Client: A lysine at the end of a helix, beside a phenylalanine, marks this site on an HTH marR-type domain-containing protein from Myxococcota. The binder is a nanobody, and both chains are numbered sequentially.

Target: MSSRPDAAESLGPALAFLERLWALNHALEQLSGQMAKRLGVTAQQRLIIRCVGKFPGVPAGQLASLLHLDPGTISASLARLEAKGLIERKRDQKDQRRTWLGLTDAGRALDCSTPGTVECAVEALLAGTHVSDIEATARVLSSLRAHLEQQLEP

Starting nanobody: QVQLQESGGGLVQAGGSLRLSCAASGTFSGLYTDGWYRQAPGKQREWVAGITFNDITLYADFVKGRFTISRDNAKNTVFLQMNSLKPEDTAVYYCNRILFTSSVGSGPWGKGTQVTVSS

Predicted complex (target, then binder):
């Protein structure tokens, strides 16, 4: 841990908390970039593949909600994955306005546990962390998101 | 290892309601989603609804507000409240717990619970 109680007092509690968030975001971005070079997919792209594999037919809008992406971002990501031959879209035979979202054979090959991924790091953390700490962290992060959204102007 | 058992199915008239239960046993930690799936005769299994470990709910488009997924952590049980049932909802319904980070939690499907909606 690079943070200490004295460091937190120096910055004040709000800025000390933000420093931790920025450091975490930087680590995620660095590993995602490495994943893109080594595996052909970013952390976000891999997560989309995993979600589609788990929930065949999930609507794109609900993927956006789950991953906290705006509609344009999820649309672009799905288009890039489709162009890479990793996902496919099919119209529902009974209702052509419905689209089924699924993995191709190439996409299914990526729908598995893989070293060197953000998922691998998270899995290791969770294996060594008490359930109560995981739950408290999830609650705090969700509360922070709500406070940030409250500051957004209509 | 987590074991899941489905119950609550039955025969119901169109427009009626059923509540399915998915009881989990065993110990588990990690990021996961509990989900309901269904399979009608001659069709592929399709995802119906999901709830993450932190209570984010997800629904297939065909649900259109008719079904509600929920969880009771004290009973370690996931529910699917199905309202306004239609004959096309007739299927065997399965629950499954899925790790976002691996397919290990996707394990074998259970027997499921039959839902039959008469016209």
């Amino acid at each position: 841990m690079s943070s200490r109680p004295d460091a937190a007092e120096s910055l004040g509690p709000a800025l000390a908390f933000l420093e931790r968030l920025w450091a975490l975001n930087h680590a995620l971005e660095q590993l995602s970039g490495q994943m893109a070079k080594r595996l052909g997919v970013t952390a976000q792209q891999r997560l989309i593949i995993r979600c589609v594999g788990k929930f065949p037919g999930v609507p794109a809008g609900q993927l956006a909600s789950l991953l906290h992406l705006d509609p344009g971002t999820i649309s672009a990501s799905l288009a890039r994955l489709e162009a890479k031959g990793l996902i496919e879209r099919k119209r529902d035979q009974k209702d052509q306005r419905r689209t089924w979202l699924g993995l191709t054979d190439a996409g299914r090959a990526l729908d598995c546990s893989t070293p060197g991924t953000v998922e691998c790091a998270v899995e290791a953390l969770l294996a060594g962390t008490h359930v109560s700490d995981i739950e408290a962290t999830a609650r705090v992060l969700s509360s922070l998101r709500a406070h940030l959204e409250q500051q957004l102007e209509p | 290892q987590v074991q899941l058992q489905e119950s609550g199915g039955g025969l119901v008239q169109a427009g009626g309601s059923l509540r399915l239960s998915c009881a989990a046993s065993g110990t588990f930690s990690g990021l996961y989603t509990d989900g309901w799936y269904r399979q009608a005769p001659g069709k592929q299994r399709e995802w119906v609804a999901g709830i993450t470990f932190n209570d984010i709910t997800l629904y297939a488009d065909f649900v259109k507000g008719r079904f509600t997924i929920s969880r009771d952590n004290a009973k370690n049980t996931v529910f699917l409240q199905m309202n306004s049932l239609k004959p096309e909802d007739t299927a065997v319904y399965y629950c499954n717990r899925i790790l976002f980070t691996s397919s290990v939690g996707s394990g074998p499907w259970g027997k499921g619970t039959q839902v039959t909606v008469s016209s």

How do they meet?

Consultant: That lysine, target K54, lies against binder I98 and hydrogen-bonds with binder Y37 and S102. Binder T33 and W47 rest on target F55. All structures and outcomes here come from computation, not measurement.

Client: What should the binder mutations G30->F/T101->L do to target engagement?

Consultant: Probably nothing, so the start remains the current lead. In CDR1, F30 reaches target I134, E135 and A138, where glycine had no steady partner. In CDR3, L101 loses threonine's backbone hydrogen bond to target R50 and only grazes L47 and E119. Binder T52 also settles against target L66. The gains and the loss may cancel.

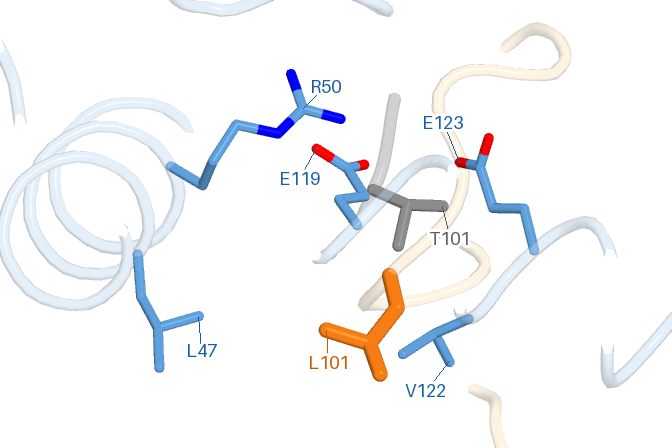
T101->L, old side chain gray and new orange, with target L47, R50, E119, V122 and E123 in blue. Throughout, dashed lines are the polar contacts of just the one model drawn; a bond that most other predictions lack is treated as absent in the text.

Client: Does L58->D/Y59->D/L99->N affect binding?

Consultant: It seems to: predicted binding weakens. In CDR2, L58 lay against target L66 and the Y59 backbone bonded to target Q62, while CDR3's L99 brushed target K54. The variant cannot be placed reliably. Carboxylates may suit that partly nonpolar surface poorly, but no mutation is isolated.

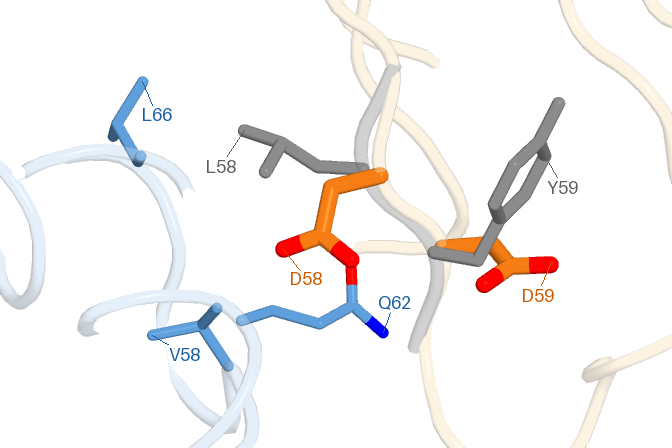
L58->D/Y59->D laid onto the earlier pose, with target V58, Q62 and L66.

Client: Does I98->S/F100->L/S103->G gain or lose affinity?

Consultant: Neither; predicted affinity is about unchanged, and the mutations are dropped. The pose shifts, and binder S98 hydrogen-bonds to target K54 where isoleucine packed, perhaps an even trade. Binder positions 100 and 103 make only glancing contacts before and after.

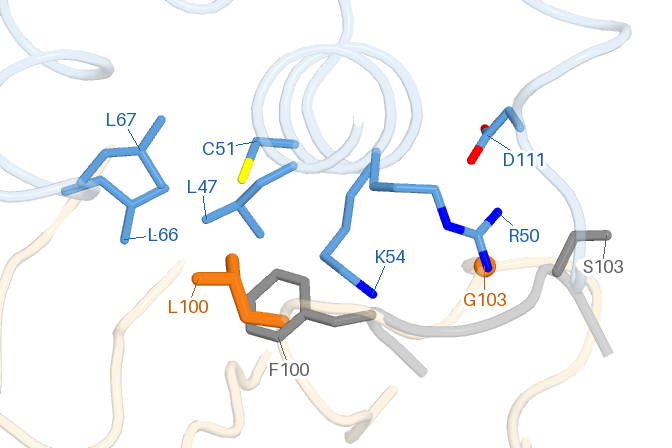
F100->L/S103->G near target L47, R50, C51, K54 and D111.

Client: True or false: I56->V/L58->R/F100->Y would favor binding.

Consultant: False; it is predicted to disfavor binding, and no dependable pose emerges. Binder I56 had no steady contact, and F100 only skimmed target R50 and E119. That makes L58 the likeliest culprit, since a charge again replaces the leucine against target L66.

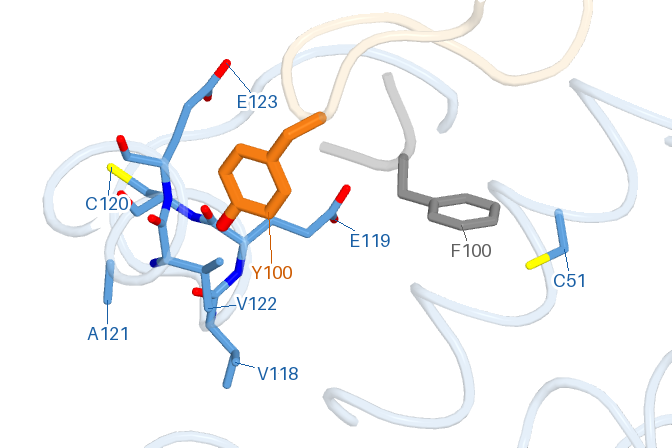
F100->Y laid onto the earlier pose, with target C51 and V118 through E123.

Client: Where does T52->A/L58->G/I98->V land relative to the current lead?

Consultant: Below it in the predictions, with its placement uncertain. Binder T52 brushed target L66, L58 pressed on it, and I98 lay along target K54. Shrinking all three plausibly removes too much packing surface.

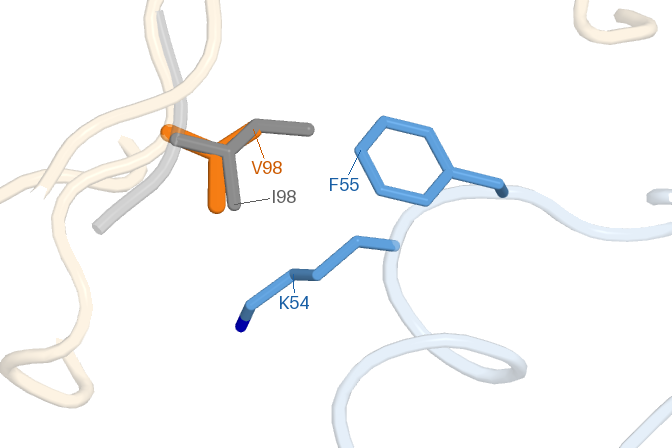
I98->V laid onto the earlier pose, with target K54 and F55.

Client: Is the binder any worse, or better, after T101->S?

Consultant: It is expected to bind about the same, so the start stays. S101 keeps the backbone bond to target R50, adds one to E119, and both touches and hydrogen-bonds E123. Binder S103 gains a bond to target D111's backbone. Perhaps offsetting this, framework Y37 and F62 lose their contacts with target K54 and R98.

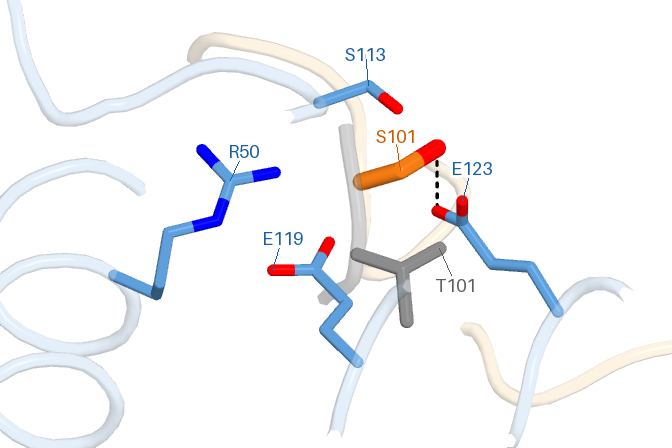
T101->S with target R50, S113, E119 and E123.

Client: Predict the consequence of S106->P for engagement.

Consultant: Probably weaker engagement, with no trustworthy pose. Binder S106 hardly touched target K54, so contacts don't explain it. Proline restricts the backbone and removes an amide hydrogen, which may distort CDR3.

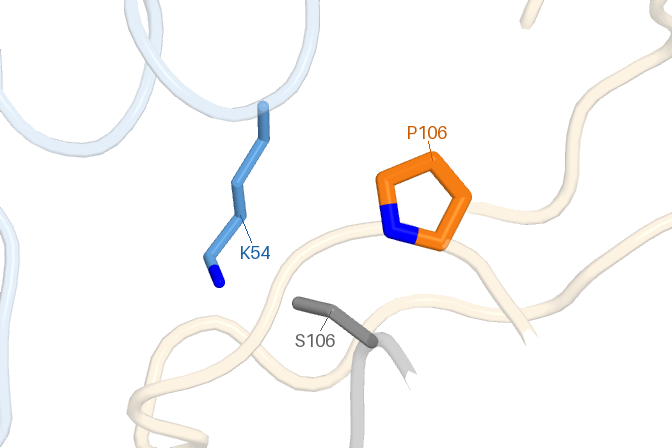
S106->P beside target K54.

Client: Does G30->S affect how the nanobody binds?

Consultant: It seems to: modelled binding improves, making this the current lead. Where glycine had no stable contact, serine's hydroxyl can reach out, and S30 hydrogen-bonds to target E135. Binder L31 gains packing on target I134, although binder F62 leaves target R98. A small polar residue may help seat CDR1.

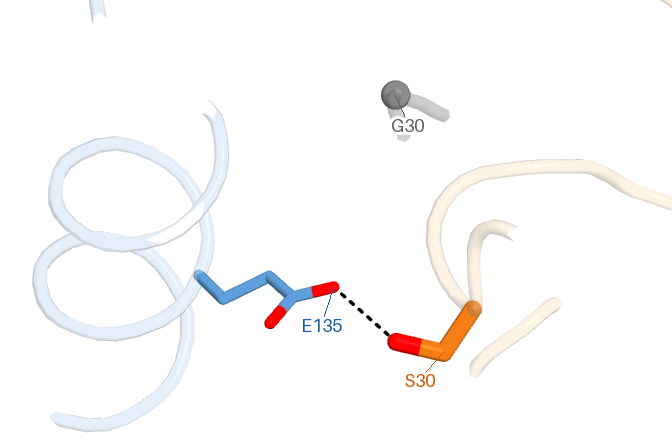
G30->S with target E135, the old binder laid onto the new pose.

Client: Does I98->T/T101->S/G105->E gain or lose affinity?

Consultant: It gains predicted affinity and becomes the current lead. Binder T98 trades packing on target K54 and F55 for a hydrogen bond to K54. S101 keeps its predecessor's contact with target E123 and adds bonds to E123 and R50. E105 grazes target R108, where glycine had no partner. The new bonds may help, but T101->S alone was neutral earlier, and the credit can't be divided.

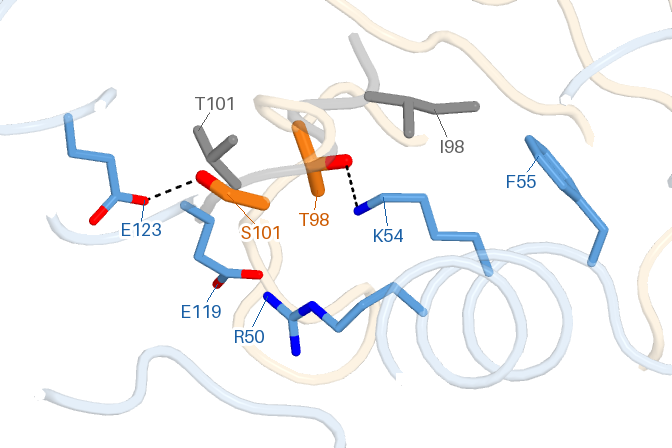
I98->T/T101->S with target R50, K54, F55, E119 and E123.

Client: True or false: L58->H/T98->W would favor binding.

Consultant: False; predicted binding is far worse, and the variant has no reliable pose. Binder L58 had been resting on target F55 and Q62, with T98 bonded to target K54. Histidine is more polar than leucine, and tryptophan may not fit beside the lysine. Either could be responsible.

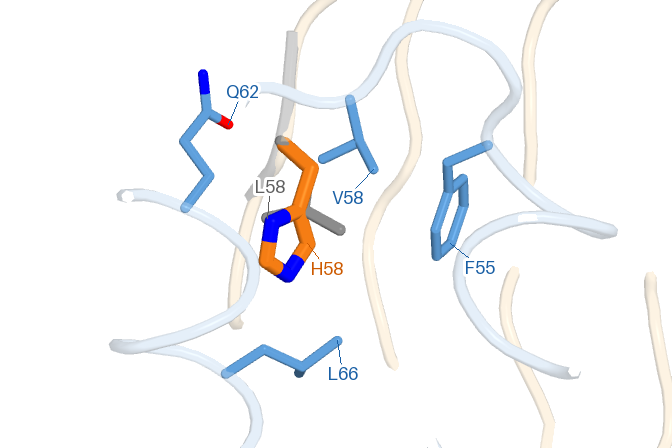
L58->H laid onto the earlier pose, with target F55, V58, Q62 and L66.

Client: Where does G50->L/T52->L/E105->D land?

Consultant: Far below the current lead, as computed, with no convincing placement. Binder G50 just touched target F55 and T52 sat against target L66, so two leucines may overcrowd this part of CDR2. E105 only skimmed target R108, making its shortening a less likely cause.

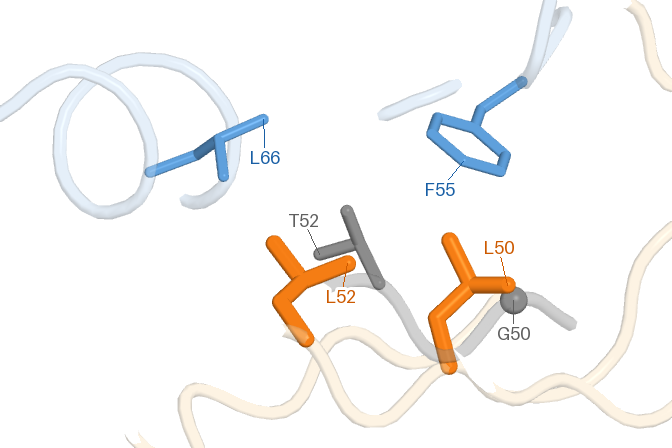
G50->L/T52->L with target F55 and L66.

Client: Is the binder any worse, or better, after L99->T/F100->L?

Consultant: It is predicted to bind better, and both mutations are kept. T99 retains leucine's backbone bond to target K54. Binder F100 lay on target C51 and K54 and bonded to K54; L100 instead packs against V122 and E123, its backbone bonding to R50. Another bond to target R50 passes from binder S101 to S102. Leucine may fit this helix better, though it also appeared in an earlier neutral trial.

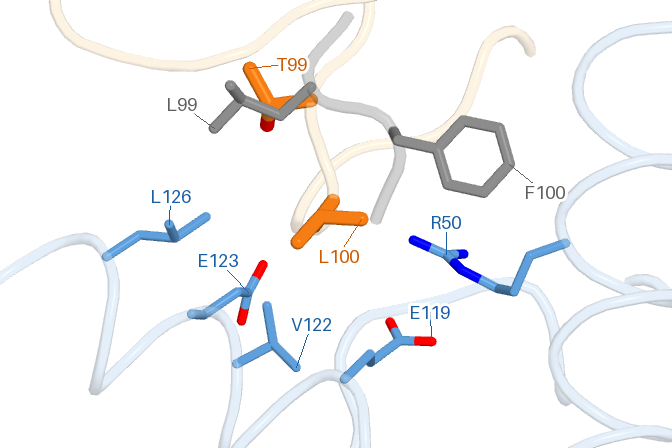
L99->T/F100->L with target R50, E119, V122, E123 and L126, the old binder laid onto the new pose.

Client: Predict what T52->V/S101->T/E105->G does to engagement.

Consultant: Probably stronger engagement, and this becomes the current lead. Binder T52 only brushed target L66, whereas valine, similarly sized but nonpolar, meets F55. Binder S101 had a backbone bond to target E123; T101 bonds through its backbone to target R50 and S113, hydrogen-bonds E123, and nestles against E119, C120 and E123. Binder L100 loses its R50 bond, and G105 gives up a faint contact with target R108. Positions 52 and 101 could both contribute.

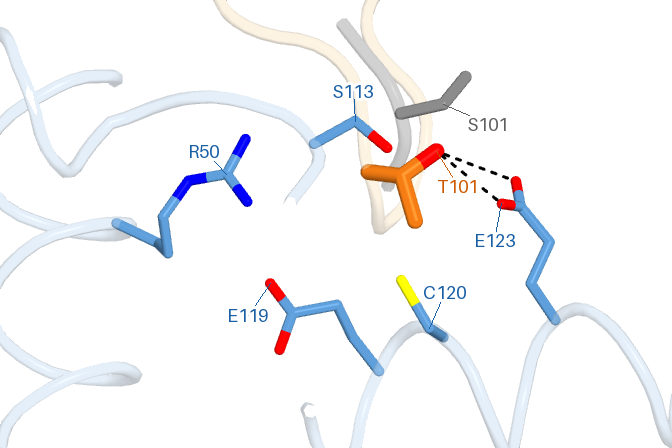
S101->T with target R50, S113, E119, C120 and E123.

Client: Does S103->R affect binding?

Consultant: It seems to: predicted binding weakens, so serine stays. Arginine keeps serine's packing on target D111 and adds bonds to the backbones of target R108 and D111, while binder L31 gains contact with target I134. These contacts don't explain the loss; immobilizing a long charged side chain may cost more than they return.

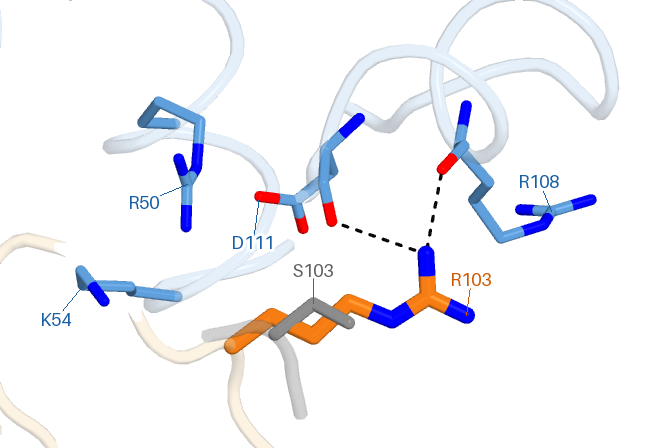
S103->R with target R50, K54, R108 and D111.

Client: Does L31->V/V52->T gain or lose affinity?

Consultant: It loses predicted affinity and is set aside. V31 still meets target L126, as leucine did. T52 gives up valine's packing on target F55 for a light touch on L66, and binder T33 loses contact with target K54. This suggests a nonpolar preference at 52, though the mutation isn't isolated.

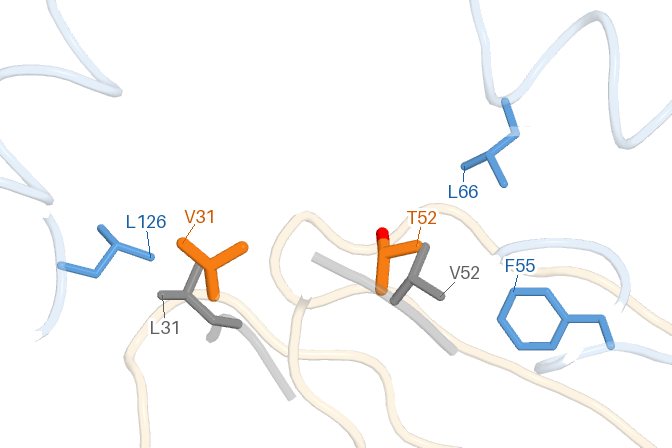
L31->V/V52->T with target F55, L66 and L126.

Client: Which design comes out best overall?

Consultant: The one carrying G30->S/T52->V/I98->T/L99->T/F100->L, with positions 101 and 105 back at their starting residues. It is predicted to bind far better than the start, with a confidently modelled interface.

Final nanobody: QVQLQESGGGLVQAGGSLRLSCAASGTFSSLYTDGWYRQAPGKQREWVAGIVFNDITLYADFVKGRFTISRDNAKNTVFLQMNSLKPEDTAVYYCNRTTLTSSVGSGPWGKGTQVTVSS

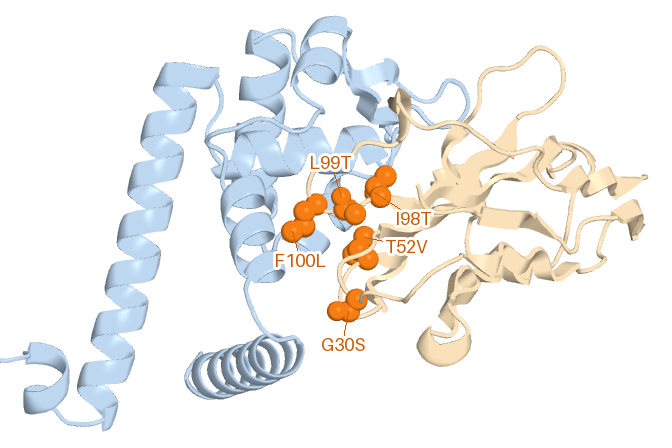
The final complex, target pale blue and binder pale orange, with side chains that differ from the start as orange spheres.

Client: What does this target want from a binder?

Consultant: The predictions favor close packing around target F55, supplied by binder T33, W47, V52 and L58. Target K54 takes hydrogen bonds from binder Y37 and T98 and the backbones of T99 and S102. Binder T101, small and hydroxyl-bearing, bridges target R50, S113 and E123. Leucines at binder 31 and 100 cover target L126 and V122, and binder D61 forms a salt bridge with target R98. Serine at binder 30 helped on its own, although its hydrogen bond is absent from the final interface.

The predictions disfavor proline at binder 106 and arginine at 103. With less certainty, because the mutations came in groups, they also argue against replacing L58 with charged, polar or tiny residues, and against bulky side chains at 50, 52 or 98.